# Nanobody variants against a Microvirga DUF930 protein

The target was a DUF930 domain-containing protein from Microvirga.

Target sequence: MLPLFEEETRLEQLCDLEAMAQIAALRLFLPDRVVAYAKADTRIVGDTLIADGAAFRSKRLWYGLSFTCGLSANRQAVESFAFTLGSEIPQRLWEKYNLPDPSLDSD

Starting nanobody, numbered sequentially like the target: QVQLVESGGGLVQAGGSLRLSCAASGFTFPVWRMEWYRQAPGKEREGVVRMRRRGHGTRYADSVKGRFTISRDNAKNTVYLQMNSLKPEDTAVYYCNVIYLTGGVIDPTYWGQGTQVTVSA

Structure prediction before any mutation:
Amino acid sequence: MLPLFEEETRLEQLCDLEAMAQIAALRLFLPDRVVAYAKADTRIVGDTLIADGAAFRSKRLWYGLSFTCGLSANRQAVESFAFTLGSEIPQRLWEKYNLPDPSLDSD
Amino acid sequence: QVQLVESGGGLVQAGGSLRLSCAASGFTFPVWRMEWYRQAPGKEREGVVRMRRRGHGTRYADSVKGRFTISRDNAKNTVYLQMNSLKPEDTAVYYCNVIYLTGGVIDPTYWGQGTQVTVSA
Repeated sequence: MLPLFEEETRLEQLCDLEAMAQIAALRLFLPDRVVAYAKADTRIVGDTLIADGAAFRSKRLWYGLSFTCGLSANRQAVESFAFTLGSEIPQRLWEKYNLPDPSLDSD
Repeated sequence: QVQLVESGGGLVQAGGSLRLSCAASGFTFPVWRMEWYRQAPGKEREGVVRMRRRGHGTRYADSVKGRFTISRDNAKNTVYLQMNSLKPEDTAVYYCNVIYLTGGVIDPTYWGQGTQVTVSA
């Protein structure tokens, strides 16, 4: 029996790692953070985690992100990944979208 | 550094109520999610409720819906869990936990030591 929230968090973090790798491969950004639930909660359908309202940070700015993260049957690896980048999110909206400001970068 | 201190546990008769507190320090809005978990002897830890500071709503485990209510006091940086209509199966150590996402590589970093809730028949 899987824990209600812990497994969802683990899958979310696994998918966030994949998102950063995929975005970095475009060679347009230096992503160092992803918030999968910035504008909307994630959803899990079967072995797929869907983040329609995500955001990523590059060079201290936040940008919109949407992704679909297909997981292996044992949920230990990402098998497929699709994403769409969005526009820069103005700082006035960061609090509304659950995004940290730079003061939260303390170790 | 995030620190979490749970309190408010104890022994209560079935049908009774308890209010748990989780006082937090070392973190600020907006990145955190606060969750309550519980673990009974010999069982896996299970999620009870997940709360965000802003945005989308609170989710409860089906076993506690209608009986437990989460709330918070931002001025005191404290989250509360009101537990009503308690049942013996609610007996467990209750933990609060903060989730902070940085770069998609963060486990919940901070757990309190837990507070024991014992519900007698």

All structures and outcomes here were computed, not measured.

## CDR1 and CDR2

The first variant, P30R/R54S, changed CDR1 Pro30, which grazed target Glu95, Asn98 and Leu104, and CDR2 Arg54, which grazed target Asn98. Once these mutations were introduced, predicted binding was neither tighter nor weaker. Arg30 formed a salt bridge with target Asp107 and Ser54 hydrogen-bonded to target Asn98, perhaps too exposed to water to help. The starting design remained the incumbent, the best design so far.

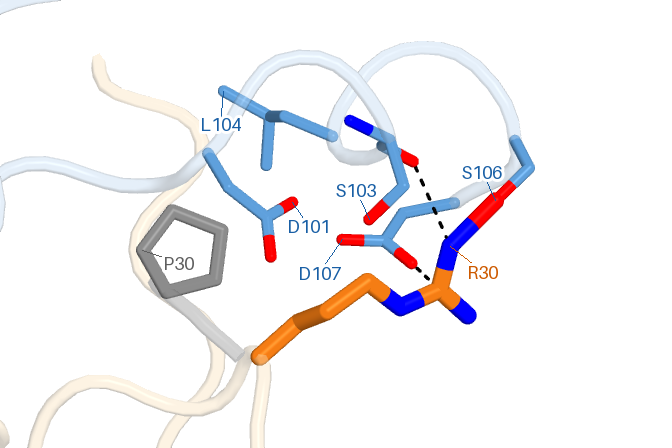
P30R near target Ser103 and Asp107, with the old binder overlaid on the new pose: old side chain gray, new orange, target residues blue. Throughout, dashed lines are the polar contacts of just the one model drawn; the description keeps to bonds found in a majority of the models.

R50F/D107S replaced CDR2 Arg50, which lay against target Phe5, hydrogen-bonded to its backbone and to Thr9, and paired with Glu8. CDR3 Asp107 only brushed target Gln13. The mutations left the predicted hold looser than the incumbent's. No reliable pose emerged, but phenylalanine can supply none of arginine's polar bonds, a plausible cause.

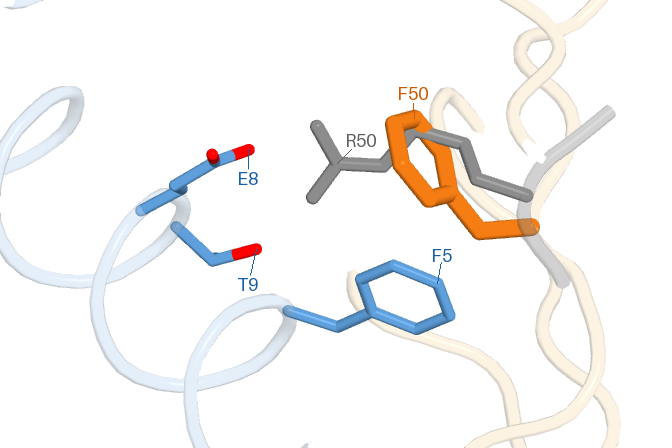
R50F beside target Phe5, Glu8 and Thr9.

## CDR3 and the rim of the site

L101P/G103N altered CDR3, where Leu101 rested on target Tyr37 and Gly103 made only glancing contacts. The computed verdict was beneficial, and this variant became the incumbent. The pose shifted: Pro101 met target Pro100, and Asn103 hydrogen-bonded to target Arg57. Binder Val105 reached target Met20, while binder Asp107 bonded with target Arg33 and Tyr37. Both mutations restrict the backbone and may have favored a better-fitting loop.

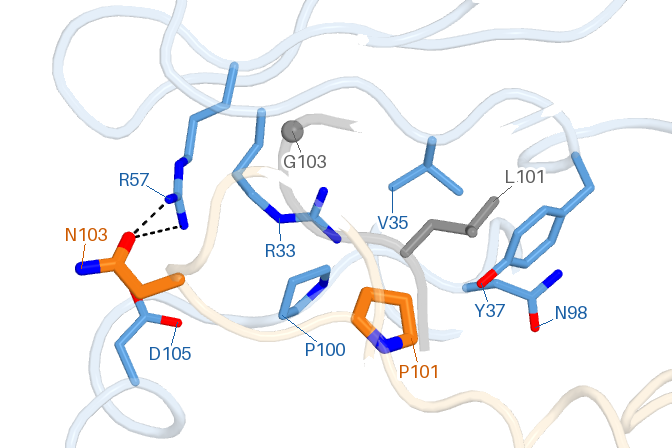
G103N and L101P among target Tyr37, Arg57, Pro100 and Asp105, with the old binder overlaid on the new pose.

In F29Y/G104W, the outgoing CDR1 Phe29 touched target Leu104, and CDR3 Gly104 made a backbone hydrogen bond to target Arg33. With both mutations in place, predicted affinity was about the same. Tyr29 added contacts with target Pro100 and Asp101, to no evident benefit. Trp104 simply kept the backbone bond, which needs no particular side chain.

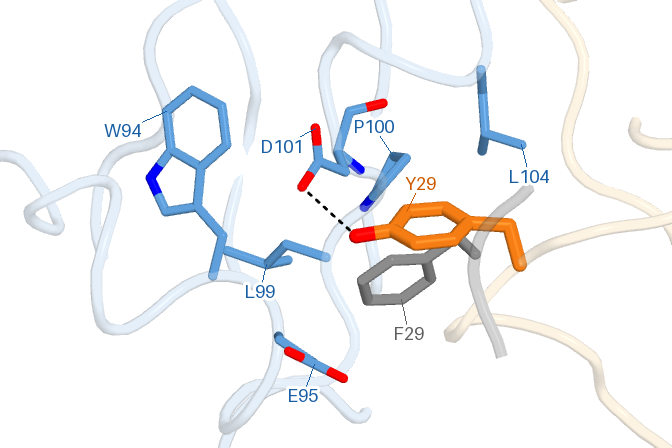
F29Y near target Pro100, Asp101 and Leu104.

F29W/V48Q again replaced the ring touching target Leu104, along with framework Val48, at the fringe of target Phe5. This left the modelled hold as it was. Trp29 found no stable partner, Gln48 stayed marginal, and contacts elsewhere were both gained and lost. Neither position seemed to bear much load.

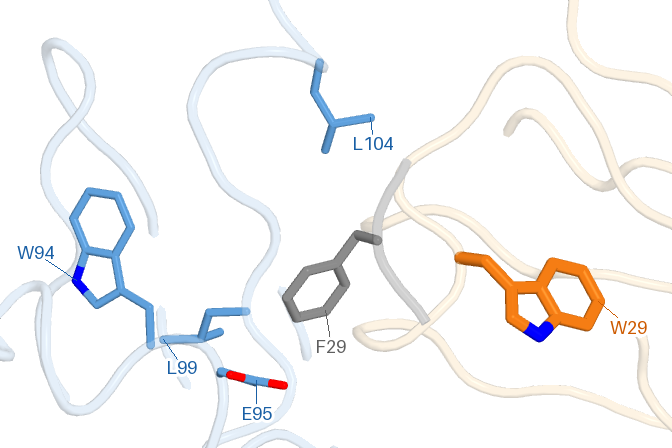
F29W near target Trp94, Glu95, Leu99 and Leu104.

R50M/R54Y removed Arg50's bonds to target Phe5, Glu8 and Thr9, together with Arg54, now skimming target Glu95 and Lys96. The predicted effect was detrimental. Met50 kept only the packing on Phe5, and binder Arg33 and Arg52 lost contacts with target Tyr37. Tyr54 settled against target Glu95 and Asn98, apparently too little to replace the missing polar network.

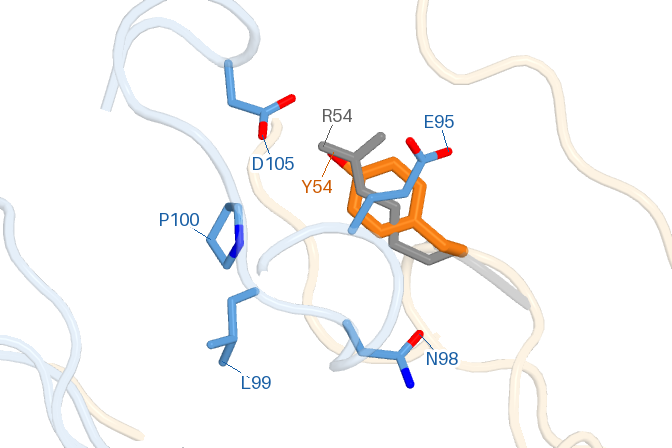
R54Y beside target Glu95 and Asn98, with the old binder overlaid on the new pose.

F29W/R54K exchanged Phe29, on target Leu104, and Arg54, near target Glu95 and Lys96, for chemically similar residues. The resulting binder was predicted to be neither tighter nor weaker. This time Trp29 touched target Pro100, Asp101 and Leu104, while Lys54 leaned on target Lys96. Tryptophan had now been tolerated with or without contacts, suggesting that they mattered little.

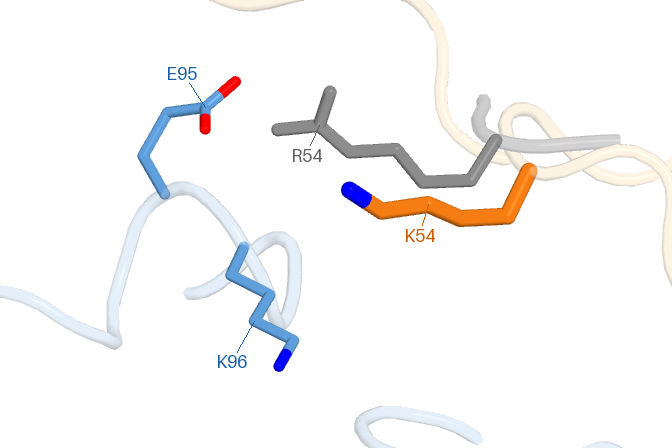
R54K beside target Glu95 and Lys96.

## Framework position 47 and the CDR3 backbone

G47P/R54K combined the same Arg54 mutation with a change at framework Gly47, which lay close to target Pro3, Leu4 and Phe5. The pair loosened the predicted hold. Pro47 pressed against target Leu2, Leu4 and Phe5, binder Arg59 lost its packing on Phe5, and Lys54 had no lasting contact. Since R54K had just been tolerated, proline was the likelier cause, perhaps through crowding.

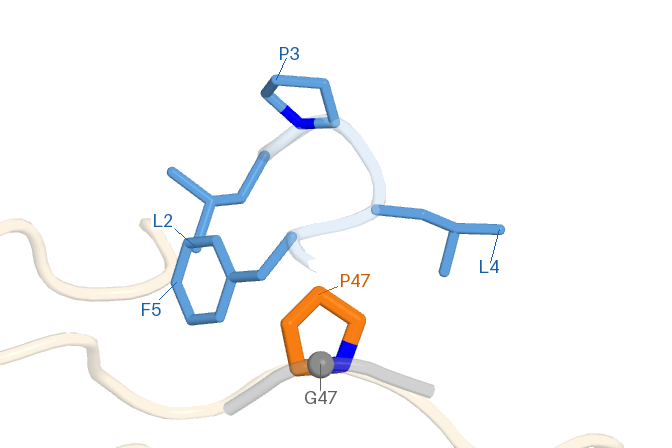
G47P against target Leu2, Pro3, Leu4 and Phe5.

T28L/G47R changed CDR1 Thr28, which brushed target Leu104, and again Gly47, beside the target's N-terminal segment. The computed verdict was strongly detrimental. The model gave no dependable pose, so the cause was uncertain, although a long charged side chain might not fit where glycine had been.

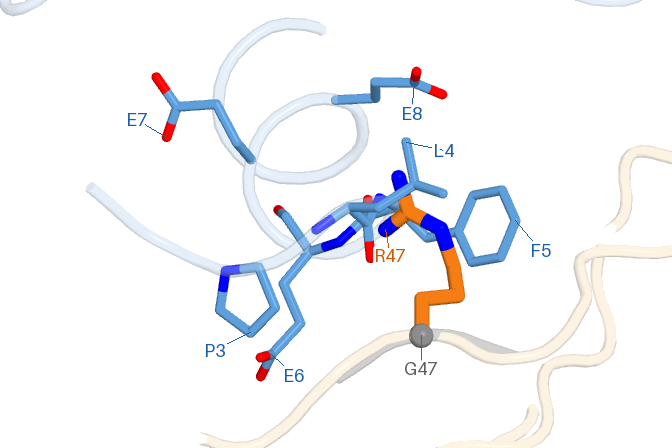
G47R near target Pro3, Leu4 and Phe5, with the variant overlaid on the earlier design's pose.

G47A/P101G added just a methyl group to Gly47, near target Phe5, and removed the CDR3 proline that rested on target Pro100. With these mutations, predicted binding became far weaker. Again no pose could be trusted. Crowding at position 47, a more mobile CDR3, or both could have been responsible.

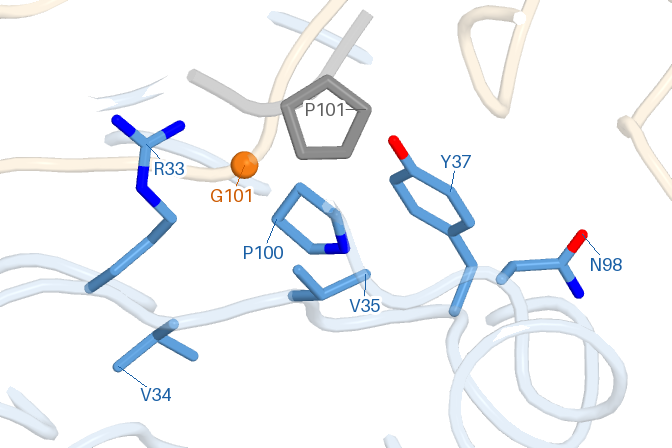
P101G near target Val35, Tyr37 and Pro100.

N103G/V105P changed CDR3 Asn103, which touched target Arg57 and Asp105, and Val105, which lay on target Leu17 and Met20. The predicted hold was essentially unchanged. Pro105 preserved the nonpolar packing, whereas Gly103 lost the asparagine's contacts and binder Asp107 lost its salt bridge. Asn103 thus appeared dispensable, at least alongside Pro105.

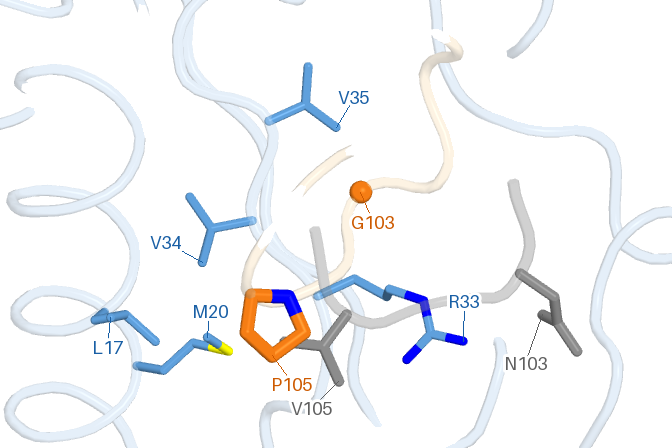
N103G and V105P near target Leu17, Met20 and Arg33, with the old binder overlaid on the new pose.

## CDR2 and the middle of CDR3

R52K/T102G replaced CDR2 Arg52, which bonded to the backbone of target Tyr37 and Ala38 and paired with Asp41, and CDR3 Thr102, whose backbone bonded to target Arg33. The predicted verdict was favorable, making this the incumbent. Lys52 retained the Tyr37 bond and the salt bridge, while Gly102 made only faint contacts and binder Asp107 lost a hydrogen bond. The contacts did not explain the gain.

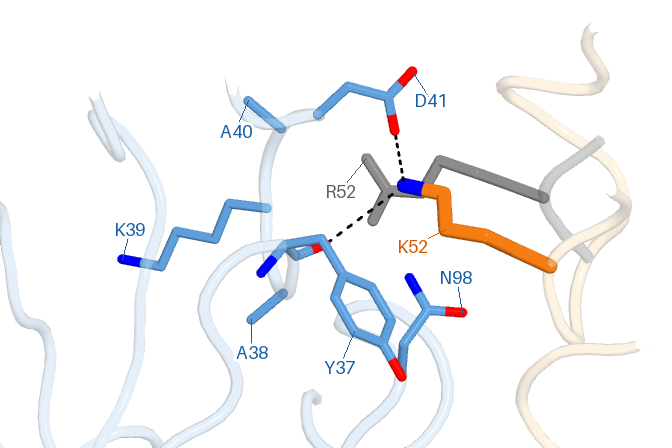
R52K beside target Tyr37, Ala38 and Asp41.

R50N/G104P changed Arg50, bonded to target Phe5, Glu8 and Thr9, and Gly104, now just reaching target Gln13 and Leu17. Once it carried these mutations, the nanobody was a weaker binder in the model. Pro104 fitted against Gln13 and Leu17, but Asn50 kept only the Phe5 packing. Although polar, asparagine is uncharged and was probably too short to stand in for arginine.

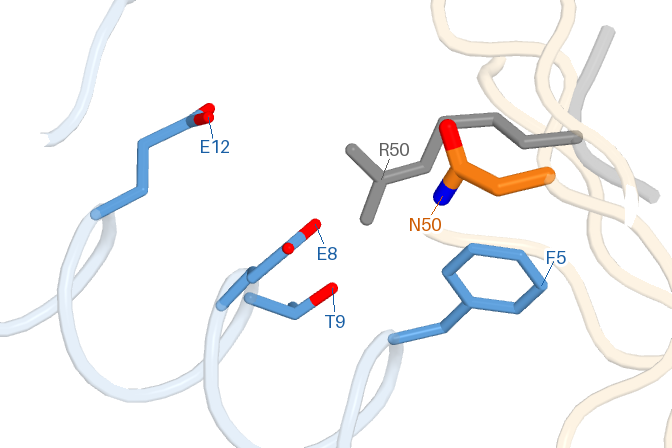
R50N near target Phe5, Glu8, Thr9 and Glu12.

P101L/G104N restored leucine in place of Pro101, by then only lightly touching target Arg33, Val35, Tyr37 and Pro100, and replaced Gly104 near target Leu17. This left the predicted hold looser. Leu101 lay on target Pro100, and Asn104 made little contact. Both variants that removed Pro101 had fared worse, consistent with a role in shaping the loop, though neither isolated it.

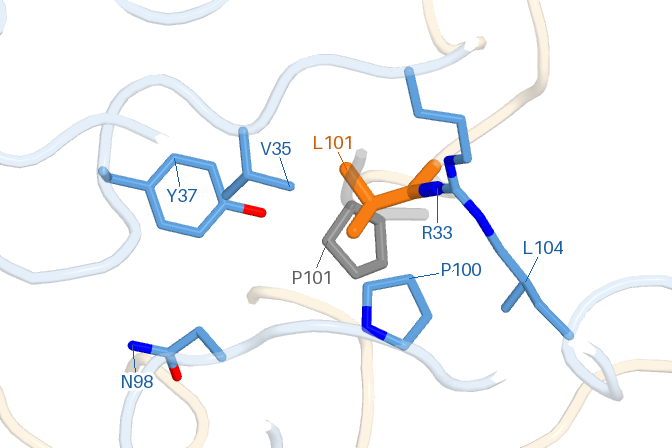
P101L near target Val35, Tyr37 and Pro100.

R50S/K52A shortened two basic CDR2 residues: Arg50, paired with target Glu8, and Lys52, paired with target Asp41. The computed verdict was detrimental. Ser50 still touched target Phe5 and Ala52 hardly reached target Asn98, but both salt bridges were gone. All four Arg50 replacements had now accompanied a decline, pointing to a need for its length and charge.

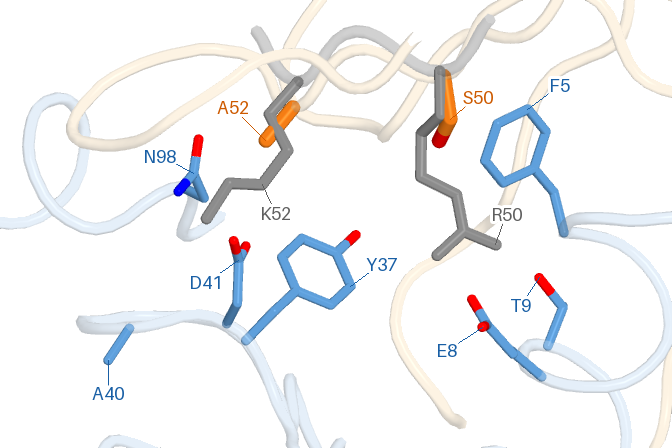
R50S and K52A near target Phe5, Glu8, Tyr37 and Asp41.

V49W/R53E altered framework Val49, marginal to target Phe5, and CDR2 Arg53, marginal to target Glu95 and Asn98. With both introduced, predicted binding weakened. Neither new residue made substantial contact, and binder Arg54 lost its packing on target Lys96. Glutamate may have been unwelcome on this acidic target, or tryptophan may have strained the framework.

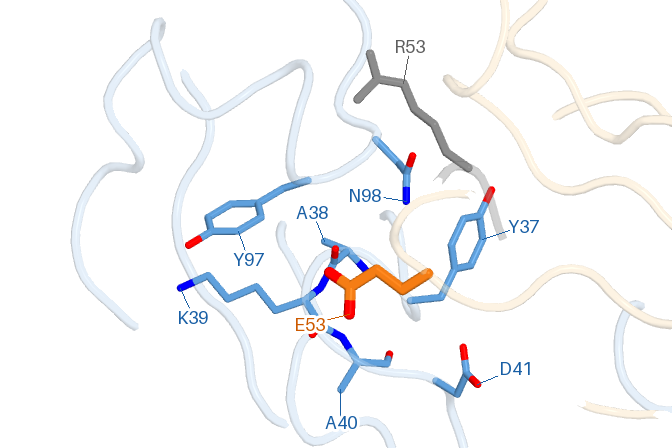
R53E near target Tyr37, Asp41 and Asn98, with the old binder overlaid on the new pose.

R53V/G104T put beta-branched residues in place of Arg53, which skirted target Glu95 and Asn98, and Gly104, which skirted target Gln13 and Leu17. The modelled hold tightened, and the variant became the incumbent. Val53 nestled against target Tyr37 and Asn98, Thr104 met Leu17, and binder His56 gained a bond to the backbone of target Asp41. Compact packing may have helped, but credit could not be divided, and Pro104 had also reached Leu17 in a weaker-scoring variant.

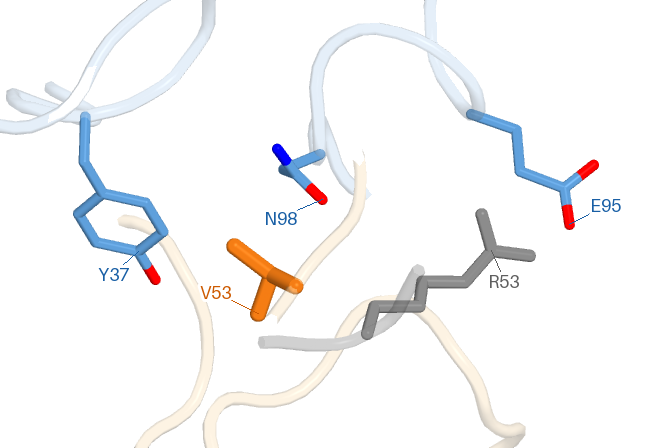
R53V beside target Tyr37, Glu95 and Asn98.

## The framework edge and the flanks of CDR3

V48I/I106T changed framework Val48, scarcely touching target Phe5, and CDR3 Ile106, which had no consistent partner. The predicted effect was inconsequential. Ile48 remained peripheral and Thr106 made no stable contact, so there was probably little to gain or lose.

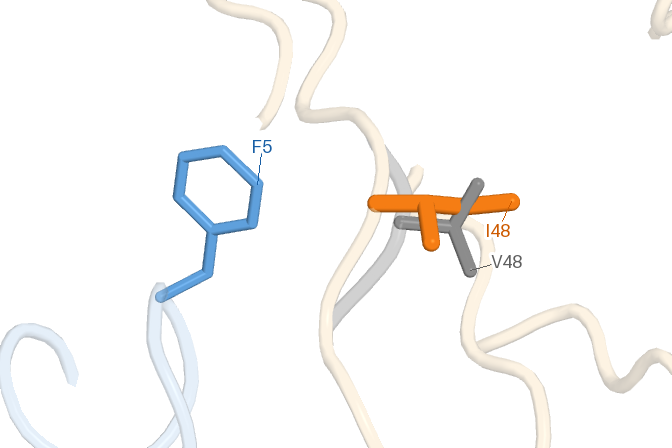
V48I near target Phe5.

Y100R/I106F replaced CDR3 Tyr100, which rested on target Pro100, and the unengaged Ile106. Once these mutations were introduced, predicted binding became tighter, and both were kept. Arg100 formed a salt bridge with target Asp105, Phe106 reached target Leu17, and binder Val31 gained contact with target Leu99. Charge pairing and added nonpolar packing were both plausible contributors.

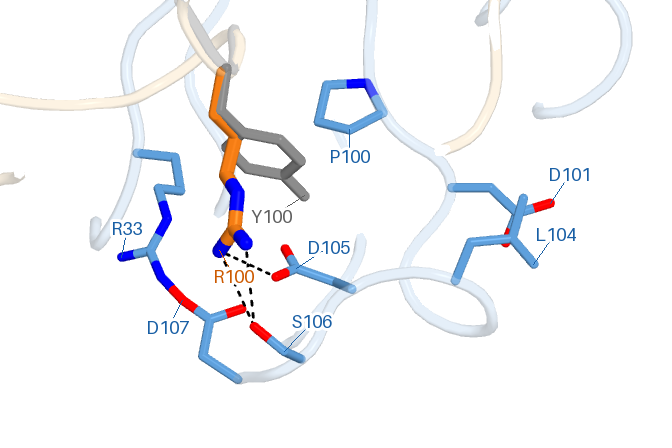
Y100R near target Pro100 and Asp105.

## What the target wants from a binder

That variant was the best overall, with a confidently modelled interface and predicted binding far better than at the start. It carried R52K/R53V/Y100R/L101P/T102G/G103N/G104T/I106F.

Final sequence: QVQLVESGGGLVQAGGSLRLSCAASGFTFPVWRMEWYRQAPGKEREGVVRMKVRGHGTRYADSVKGRFTISRDNAKNTVYLQMNSLKPEDTAVYYCNVIRPGNTVFDPTYWGQGTQVTVSA

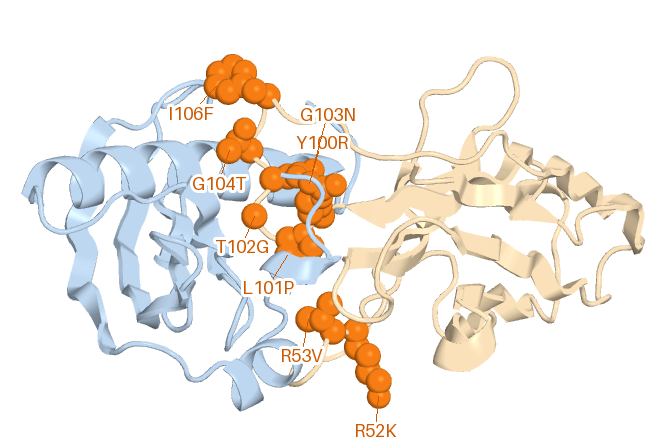
The final complex, with the target pale blue, the binder pale orange and side chains differing from the start as orange spheres.

The predictions favored long, basic side chains facing the target's acidic residues. Binder Arg50 had the strongest support, engaging target Phe5, Glu8 and Thr9. Binder Arg33, Arg45 and Arg59, never mutated, paired with target Glu12, Glu6 and Glu8, respectively, and Arg100 added a bridge to target Asp105. Binder Tyr37 and His56 contributed packing and hydrogen bonds around target Glu6 and Asp41. Lysine was favored at binder position 52, although its contacts did not persist in the final model.

Elsewhere, the predictions favored a small nonpolar residue at binder position 53 against target Asn98, proline at 101 against target Val35 and Pro100, and threonine at 104 with an aromatic ring at 106 against target Leu17. Binder positions 29 and 48 appeared tolerant. The predictions argued against replacing Arg50 or Pro101, adding any of the tested side chains at Gly47, or combining a bulky residue at 49 with an acid at 53. Because mutations always came in pairs, these preferences remained inferences.